The starting design is a 67-residue minibinder that lays two helices against an ABM domain-containing protein from Rhodobacterales.

Target: MPIVAVGGLMPHPLRLGRFIALSQDSLKQASAHPGNLHAATHLFGVRAWSLTVWQDTAAMQDYARTGAHLQAMREISKVALASRFHRYPSDVVPSFAEARAVWLRAGRAD

Starting design: MRLTARERRRRNYREFAEFLRPVLAYLEYLIDALERRGSGRALRLARELRRQYEIVRGVYERVRAEA

Folding the sequences together gives this model.
């Protein structure tokens, strides 16, 4: 069952270069991963949005726990004023608007 | 939509480059506005934003070349 991972982040304006460099390295890792179905970044509102789609949970977790994405998570409090990630099953690659709506609903319950 | 692994990677890189274009354009606009303002504080902020801009531009050029 494919998994969508969607993140909403508020980049630190004076660390934007590092934020983008870490984002690019994560994109390279995701794009090279055999279980990746999609990887994209989008600006909307006050946030940068990360959208990745994976063939299954194992692929998503392998990506999330290693390499460049692990490094990005280690630095996330330095390069982002706020961040939250949500994951959910989907048999299609969603639009950014659809994924953002799911992310918003998940955050409201918290 | 049925894409090979190579085609997915190229799409992913193209989309990231397109994400970076408005970021670069906005930074260029802000830097120019601050430099025109010319106060000591404005010029200090413009210099810091220029450092960020150069990093983002480097990423953009690299991603675009690999797309």
């Amino acid at each position: 069952m494919p998994i969508v991972a969607v993140g909403g982040l508020m980049p630190h304006p004076l660390r934007l270069g590092r934020f983008i460099a870490l984002s690019q390295d994560s994109l390279k890792q995701a794009s090279a991963h055999p279980g990746n179905l999609h990887a994209a970044t989008h600006l909307f509102g006050v946030r940068a949005w990360s959208l990745t789609v994976w063939q299954d949970t194992a692929a998503m977790q392998d990506y999330a726990r290693t390499g460049a994405h692990l490094q990005a998570m280690r630095e996330i409090s330095k390069v982002a004023l706020a961040s939250r990630f949500h994951r959910y099953p989907s048999d299609v690659v969603p639009s950014f608007a659809e994924a953002r709506a799911v992310w918003l609903r998940a955050g409201r319950a918290d | 939509m049925r894409l090979t692994a190579r085609e997915r990677r190229r799409r992913n890189y193209r989309e990231f480059a397109e994400f970076l274009r408005p970021v670069l354009a906005y930074l260029e606009y802000l830097i120019d506005a601050l430099e025109r303002r010319g106060s000591g504080r404005a010029l200090r902020l413009a210099r810091e934003l220029r450092r960020q801009y150069e990093i983002v531009r480097g990423v953009y050029e690299r991603v675009r070349a690999e797309a």

Binder helix 1 spans a target helix and the neighbouring strand, while helix 2 follows that target helix and the loop leading into it. All structures and binding effects here are computed, and none has been tested experimentally. Each design applies its swaps to the template, the best binder so far.

## Design 1

True or false: the V63L variant and the template are predicted to bind about equally?

Result: False; predicted binding is far worse. On helix 2, both valine and leucine rest against target Q24, so the contacts do not explain the loss.

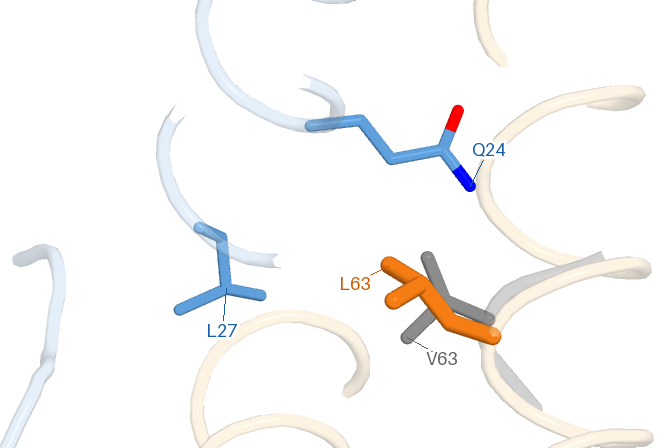
V63L beside target Q24 and L27, with the old side chain gray, the new one orange and target residues blue. In every panel, a dashed line is a polar contact in that particular model; some don't hold up in repeat predictions, and the text doesn't count them.

## Design 2

Is F16L tolerated without loss of predicted affinity?

Result: No, predicted affinity falls sharply. From helix 1, binder F16 bridges target S23, Q24 and L27 in the helix and T41 in the strand. The leucine variant cannot be placed reliably, suggesting that this gap needs the broad ring.

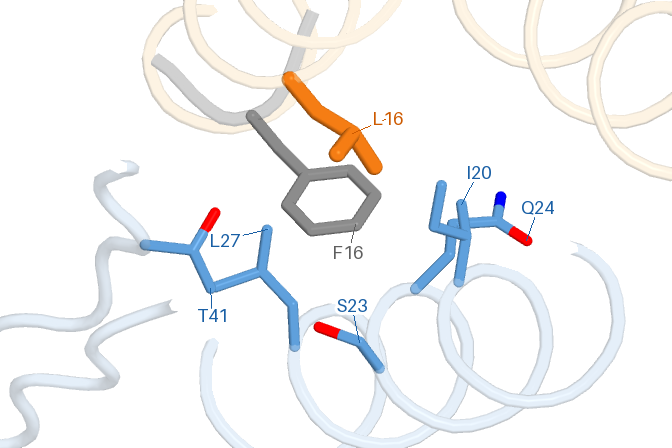
F16L among target I20, S23, Q24, L27 and T41.

## Design 3

What would you expect from R11V together with F16H?

Result: Expect much weaker binding. On helix 1, R11 hydrogen-bonds to target H38 and the L37 backbone, which valine's side chain cannot do. Histidine makes the ring at binder position 16 smaller and more polar. No dependable binding arrangement emerges, and either swap could be responsible.

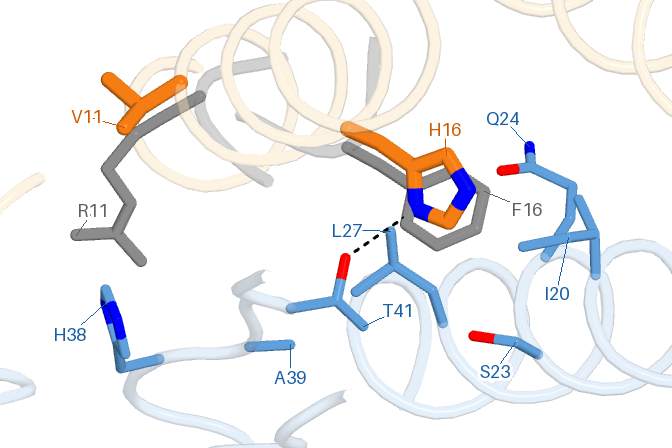
R11V and F16H with target I20, Q24, L27, H38 and T41.

## Design 4

Should I prioritize I55M with V59I when choosing binders to make?

Result: Yes; predicted binding rises. On helix 2, residue 55 still touches target G17, and residue 59 still covers target I20, A21 and Q24. Binder F16 also gains contact with target I20. The swaps may fit more snugly, though neither can be credited alone. Both enter the template.

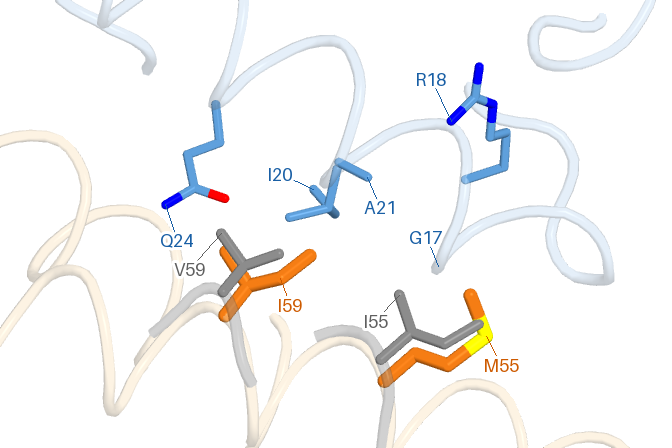
I55M and V59I against target G17, I20, A21 and Q24.

## Design 5

Could you tell me whether R62E improves predicted affinity?

Result: Yes, predicted affinity improves. Arginine on helix 2 only grazes target Q24, whereas glutamate hydrogen-bonds to it and forms a salt bridge with target K28. Placing a negative charge beside that lysine probably explains the gain. E62 joins the template.

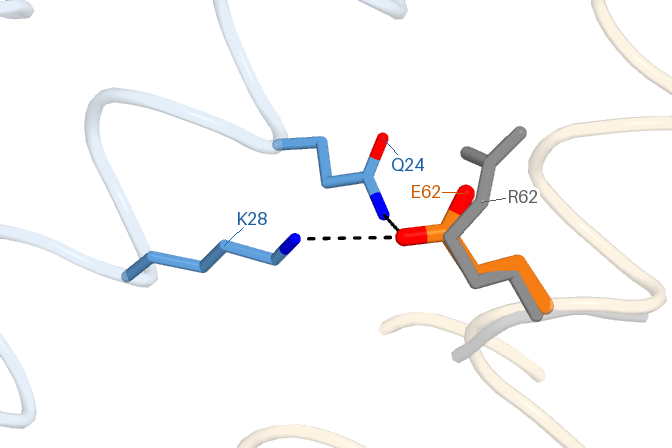
R62E beside target Q24 and K28.

## Design 6

Which label fits Y13F with F16L: beneficial, detrimental or neutral?

Result: Strongly detrimental in the prediction, with no trustworthy placement on the target. Binder Y13, on helix 1 against target K28, loses its hydroxyl, and position 16 loses its bridging ring. F16L is already damaging alone in design 2, so the effect of Y13F remains unknown.

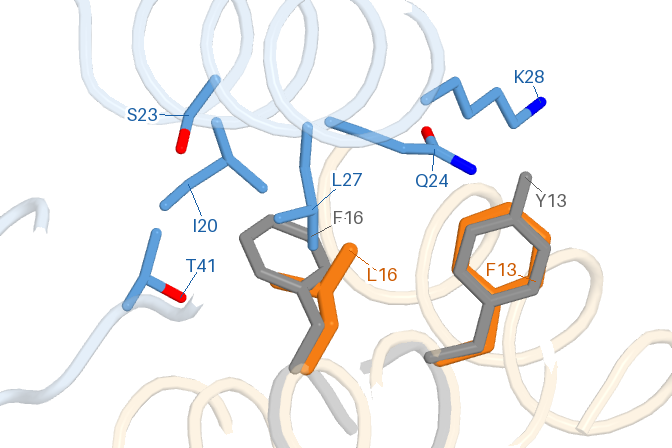
Y13F and F16L with target I20, Q24, L27, K28 and T41.

## Design 7

True or false: a variant with L45Y and Q52E is predicted to bind about as well as the template?

Result: True, the predictions are about equal. On helix 2, tyrosine keeps leucine's contact with target L14. Glutamate still accepts hydrogen bonds from the target backbone at L16 and G17 but, lacking glutamine's donor group, loses the bond to L14. Binder R8 and R11 gain backbone bonds elsewhere, perhaps compensating. Neither swap is kept.

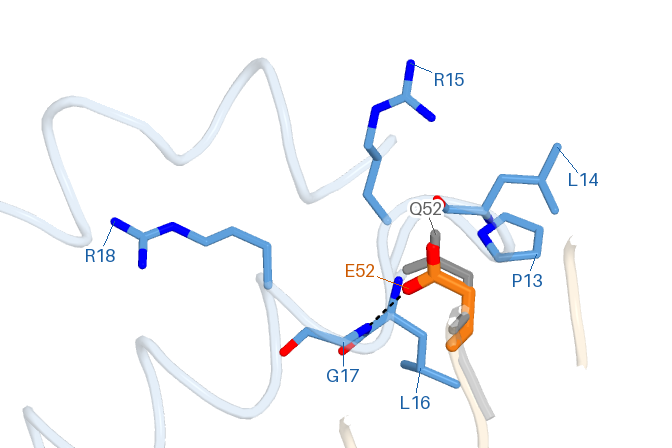
Q52E beside target L14, R15, L16 and G17.

## Design 8

Is L45Y with E62L tolerated without loss of predicted affinity?

Result: No, predicted affinity drops. Leucine gives up the hydrogen bond to target Q24 and the salt bridge to K28, while binder Y45 only brushes target L14. Since L45Y appears tolerated in design 7, losing E62 is the likelier cause.

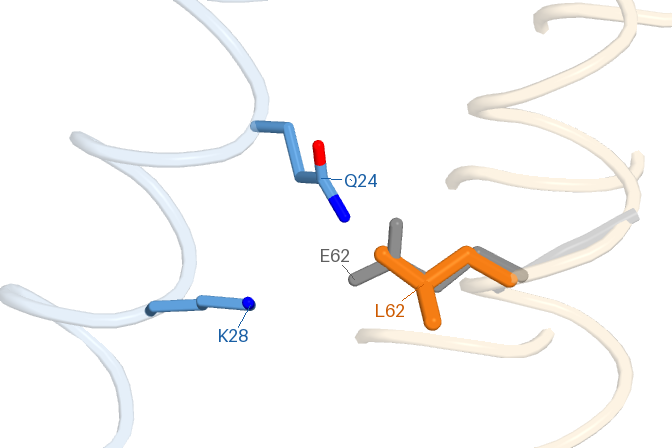
E62L beside target Q24 and K28.

## Design 9

What would you expect from L49W together with I59W?

Result: Expect far weaker binding. Both helix 2 positions reach further: W49 adds target P13 and L16 to its L14 contact, and W59 adds target G17. However, binder F16, F19 and Q52 lose their packing against target I20, A48 and L14, respectively. The bulky rings may unseat the binder, despite gains at its R8 and R11.

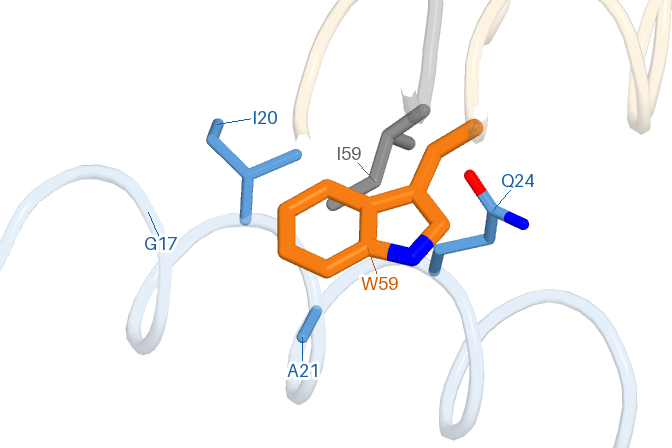
I59W against target G17, I20, A21 and Q24.

## Design 10

Should I prioritize V63H?

Result: No; predicted binding falls steeply. Valine sits against target Q24, while the histidine variant finds no convincing fit. Together with V63L, this suggests that the site prefers a compact side chain.

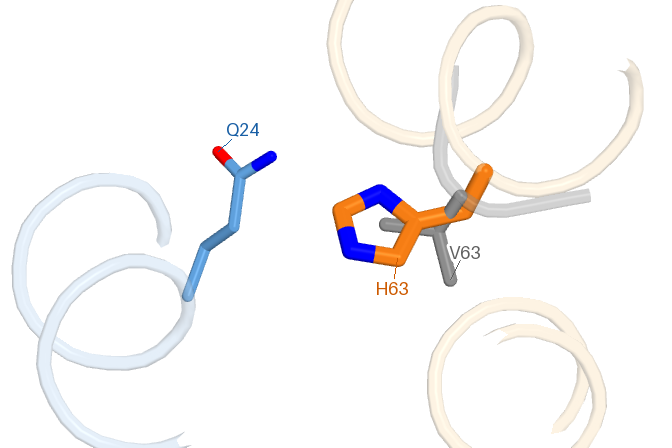
V63H beside target Q24.

## Design 11

Could you tell me whether L20M with V23E improves predicted affinity?

Result: No, predicted affinity drops greatly. On helix 1, L20 meets target I20, and V23 skims target L16 and L43. The variant's placement is uncertain. A charge beside this hydrophobic patch is plausibly costly, although methionine may contribute.

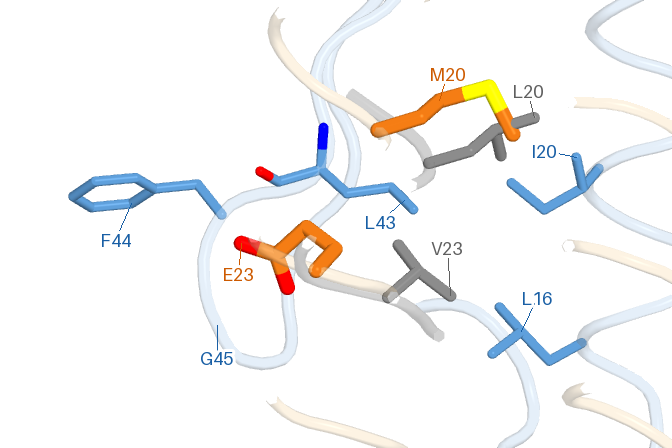
L20M and V23E near target L16, I20 and L43.

## Design 12

Is R11T with L45Q beneficial, detrimental or neutral?

Result: Detrimental, as modelled. Binder R11's hydrogen bond to target H38 and L45's contact with target L14 disappear, and neither replacement engages the target consistently. Binder F16 and V56 also lose some packing, while R8 and N12 gain hydrogen bonds. The swaps' effects cannot be separated.

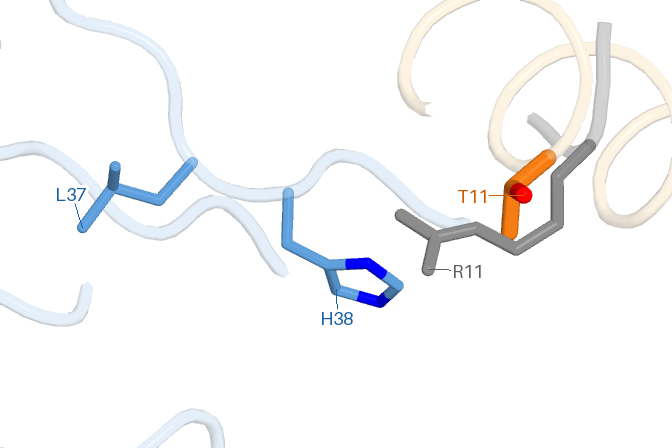
R11T beside target L37 and H38.

## Design 13

True or false: the V23Y variant and the template are predicted to bind about equally?

Result: True, the predictions are similar. Tyrosine lies against target L16, I20 and L43, a patch valine scarcely reaches. Binder R9 and N12 lose packing against target S31 and A39, respectively, possibly cancelling the gain. The template keeps valine.

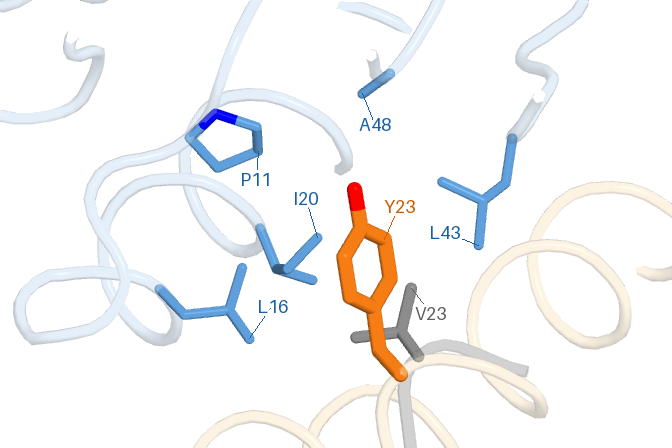
V23Y near target L16, I20 and L43.

## Design 14

Is Q52I tolerated without loss of predicted affinity?

Result: No, the predicted loss is large. Glutamine hydrogen-bonds to the target backbone at L14, L16 and G17, whereas isoleucine merely touches L16. Binder F16, L49 and V56 lose contacts too. Given the tolerance of glutamate in design 7, the start of the target helix probably needs a hydrogen-bond acceptor.

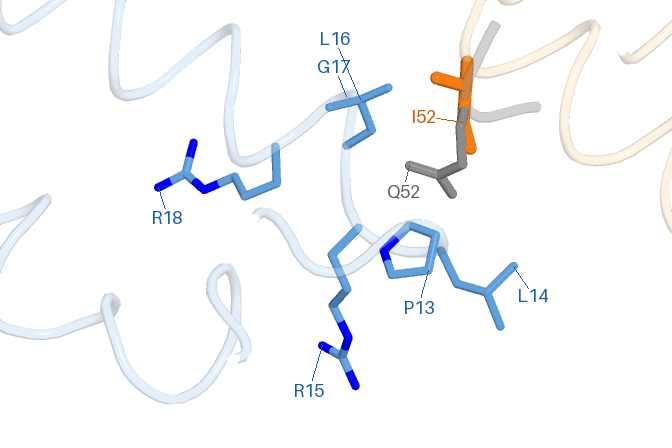
Q52I beside target L14, R15, L16 and G17.

## Design 15

What would you expect from I59V?

Result: Expect roughly unchanged binding. Valine loses target A21 but retains I20 and Q24, which seems sufficient. This reversal hints that M55 matters to the gain in design 4, though the template has since changed. I59 stays.

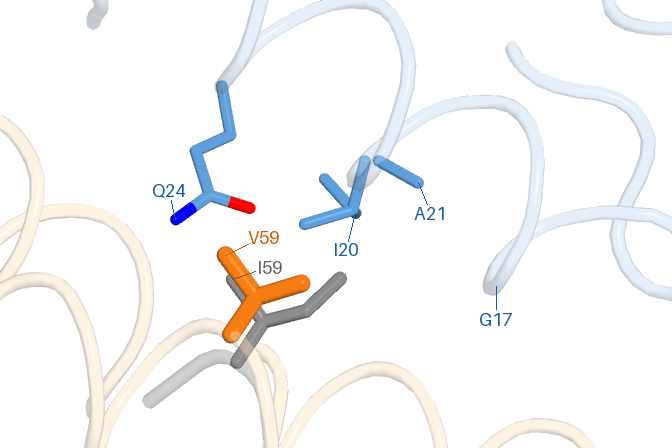
I59V with target I20, A21 and Q24.

## Design 16

Should I prioritize E15N with L49F?

Result: Yes; predicted binding rises. On helix 1, E15 hardly reaches target A40 and T41, whereas asparagine hydrogen-bonds to the target's A39 backbone and rests on A40. Binder F49 extends from target L14 to P13, and binder R8 and R11 gain backbone bonds. An amide suits an exposed strand edge, and a ring suits proline, so either swap may help. Both are kept.

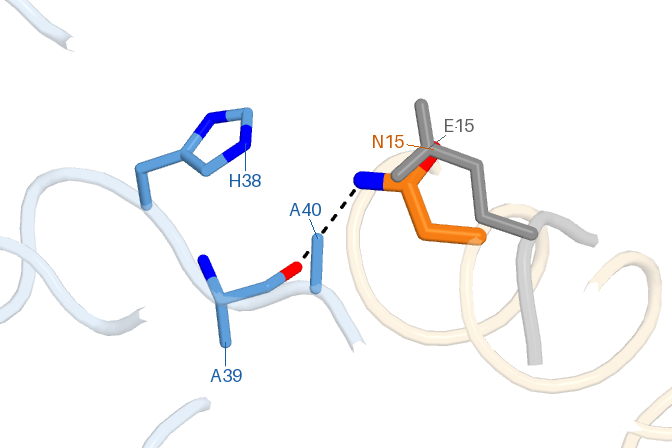
E15N beside target H38, A39 and A40.

## What the target wants

Design 16 is the best overall, carrying E15N, L49F, I55M, V59I and R62E. It is predicted to bind far better than the start, with a confidently modelled interface.

Final design: MRLTARERRRRNYRNFAEFLRPVLAYLEYLIDALERRGSGRALRLAREFRRQYEMVRGIYEEVRAEA

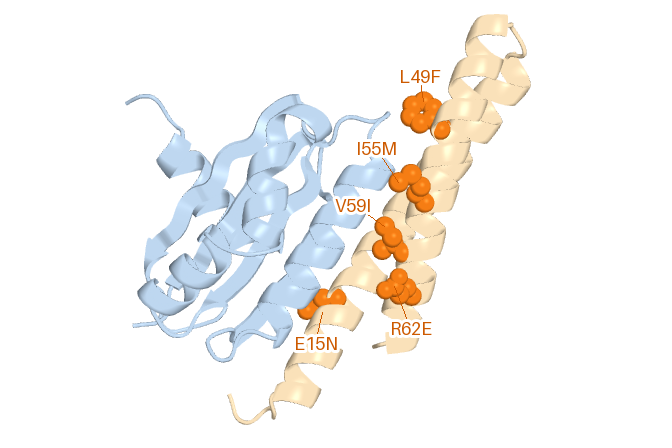
The final complex, with the target pale blue, the binder pale orange and side chains that differ from the start as orange spheres.

On binder helix 1, the predictions favor phenylalanine at 16, between the target's helix and strand, with F19, L20 and an uncharged residue at 23 covering the adjacent hydrophobic patch. Binder R8, R11, N12 and N15 supply hydrogen bonds to the target backbone along N36 to A39, though none is varied alone.

On helix 2, they favor a hydrogen-bond acceptor at 52, glutamate at 62 facing target Q24 and K28, valine or isoleucine at 59, and compact valine at 63. Hydrophobic F49 and M55 each belong to a favorable pair of swaps.

The predictions argue against replacing binder F16, making 52 or 62 nonpolar, or enlarging 63. Less certainly, because those swaps come in pairs, they also discourage a negative charge at 23 and tryptophans at 49 and 59.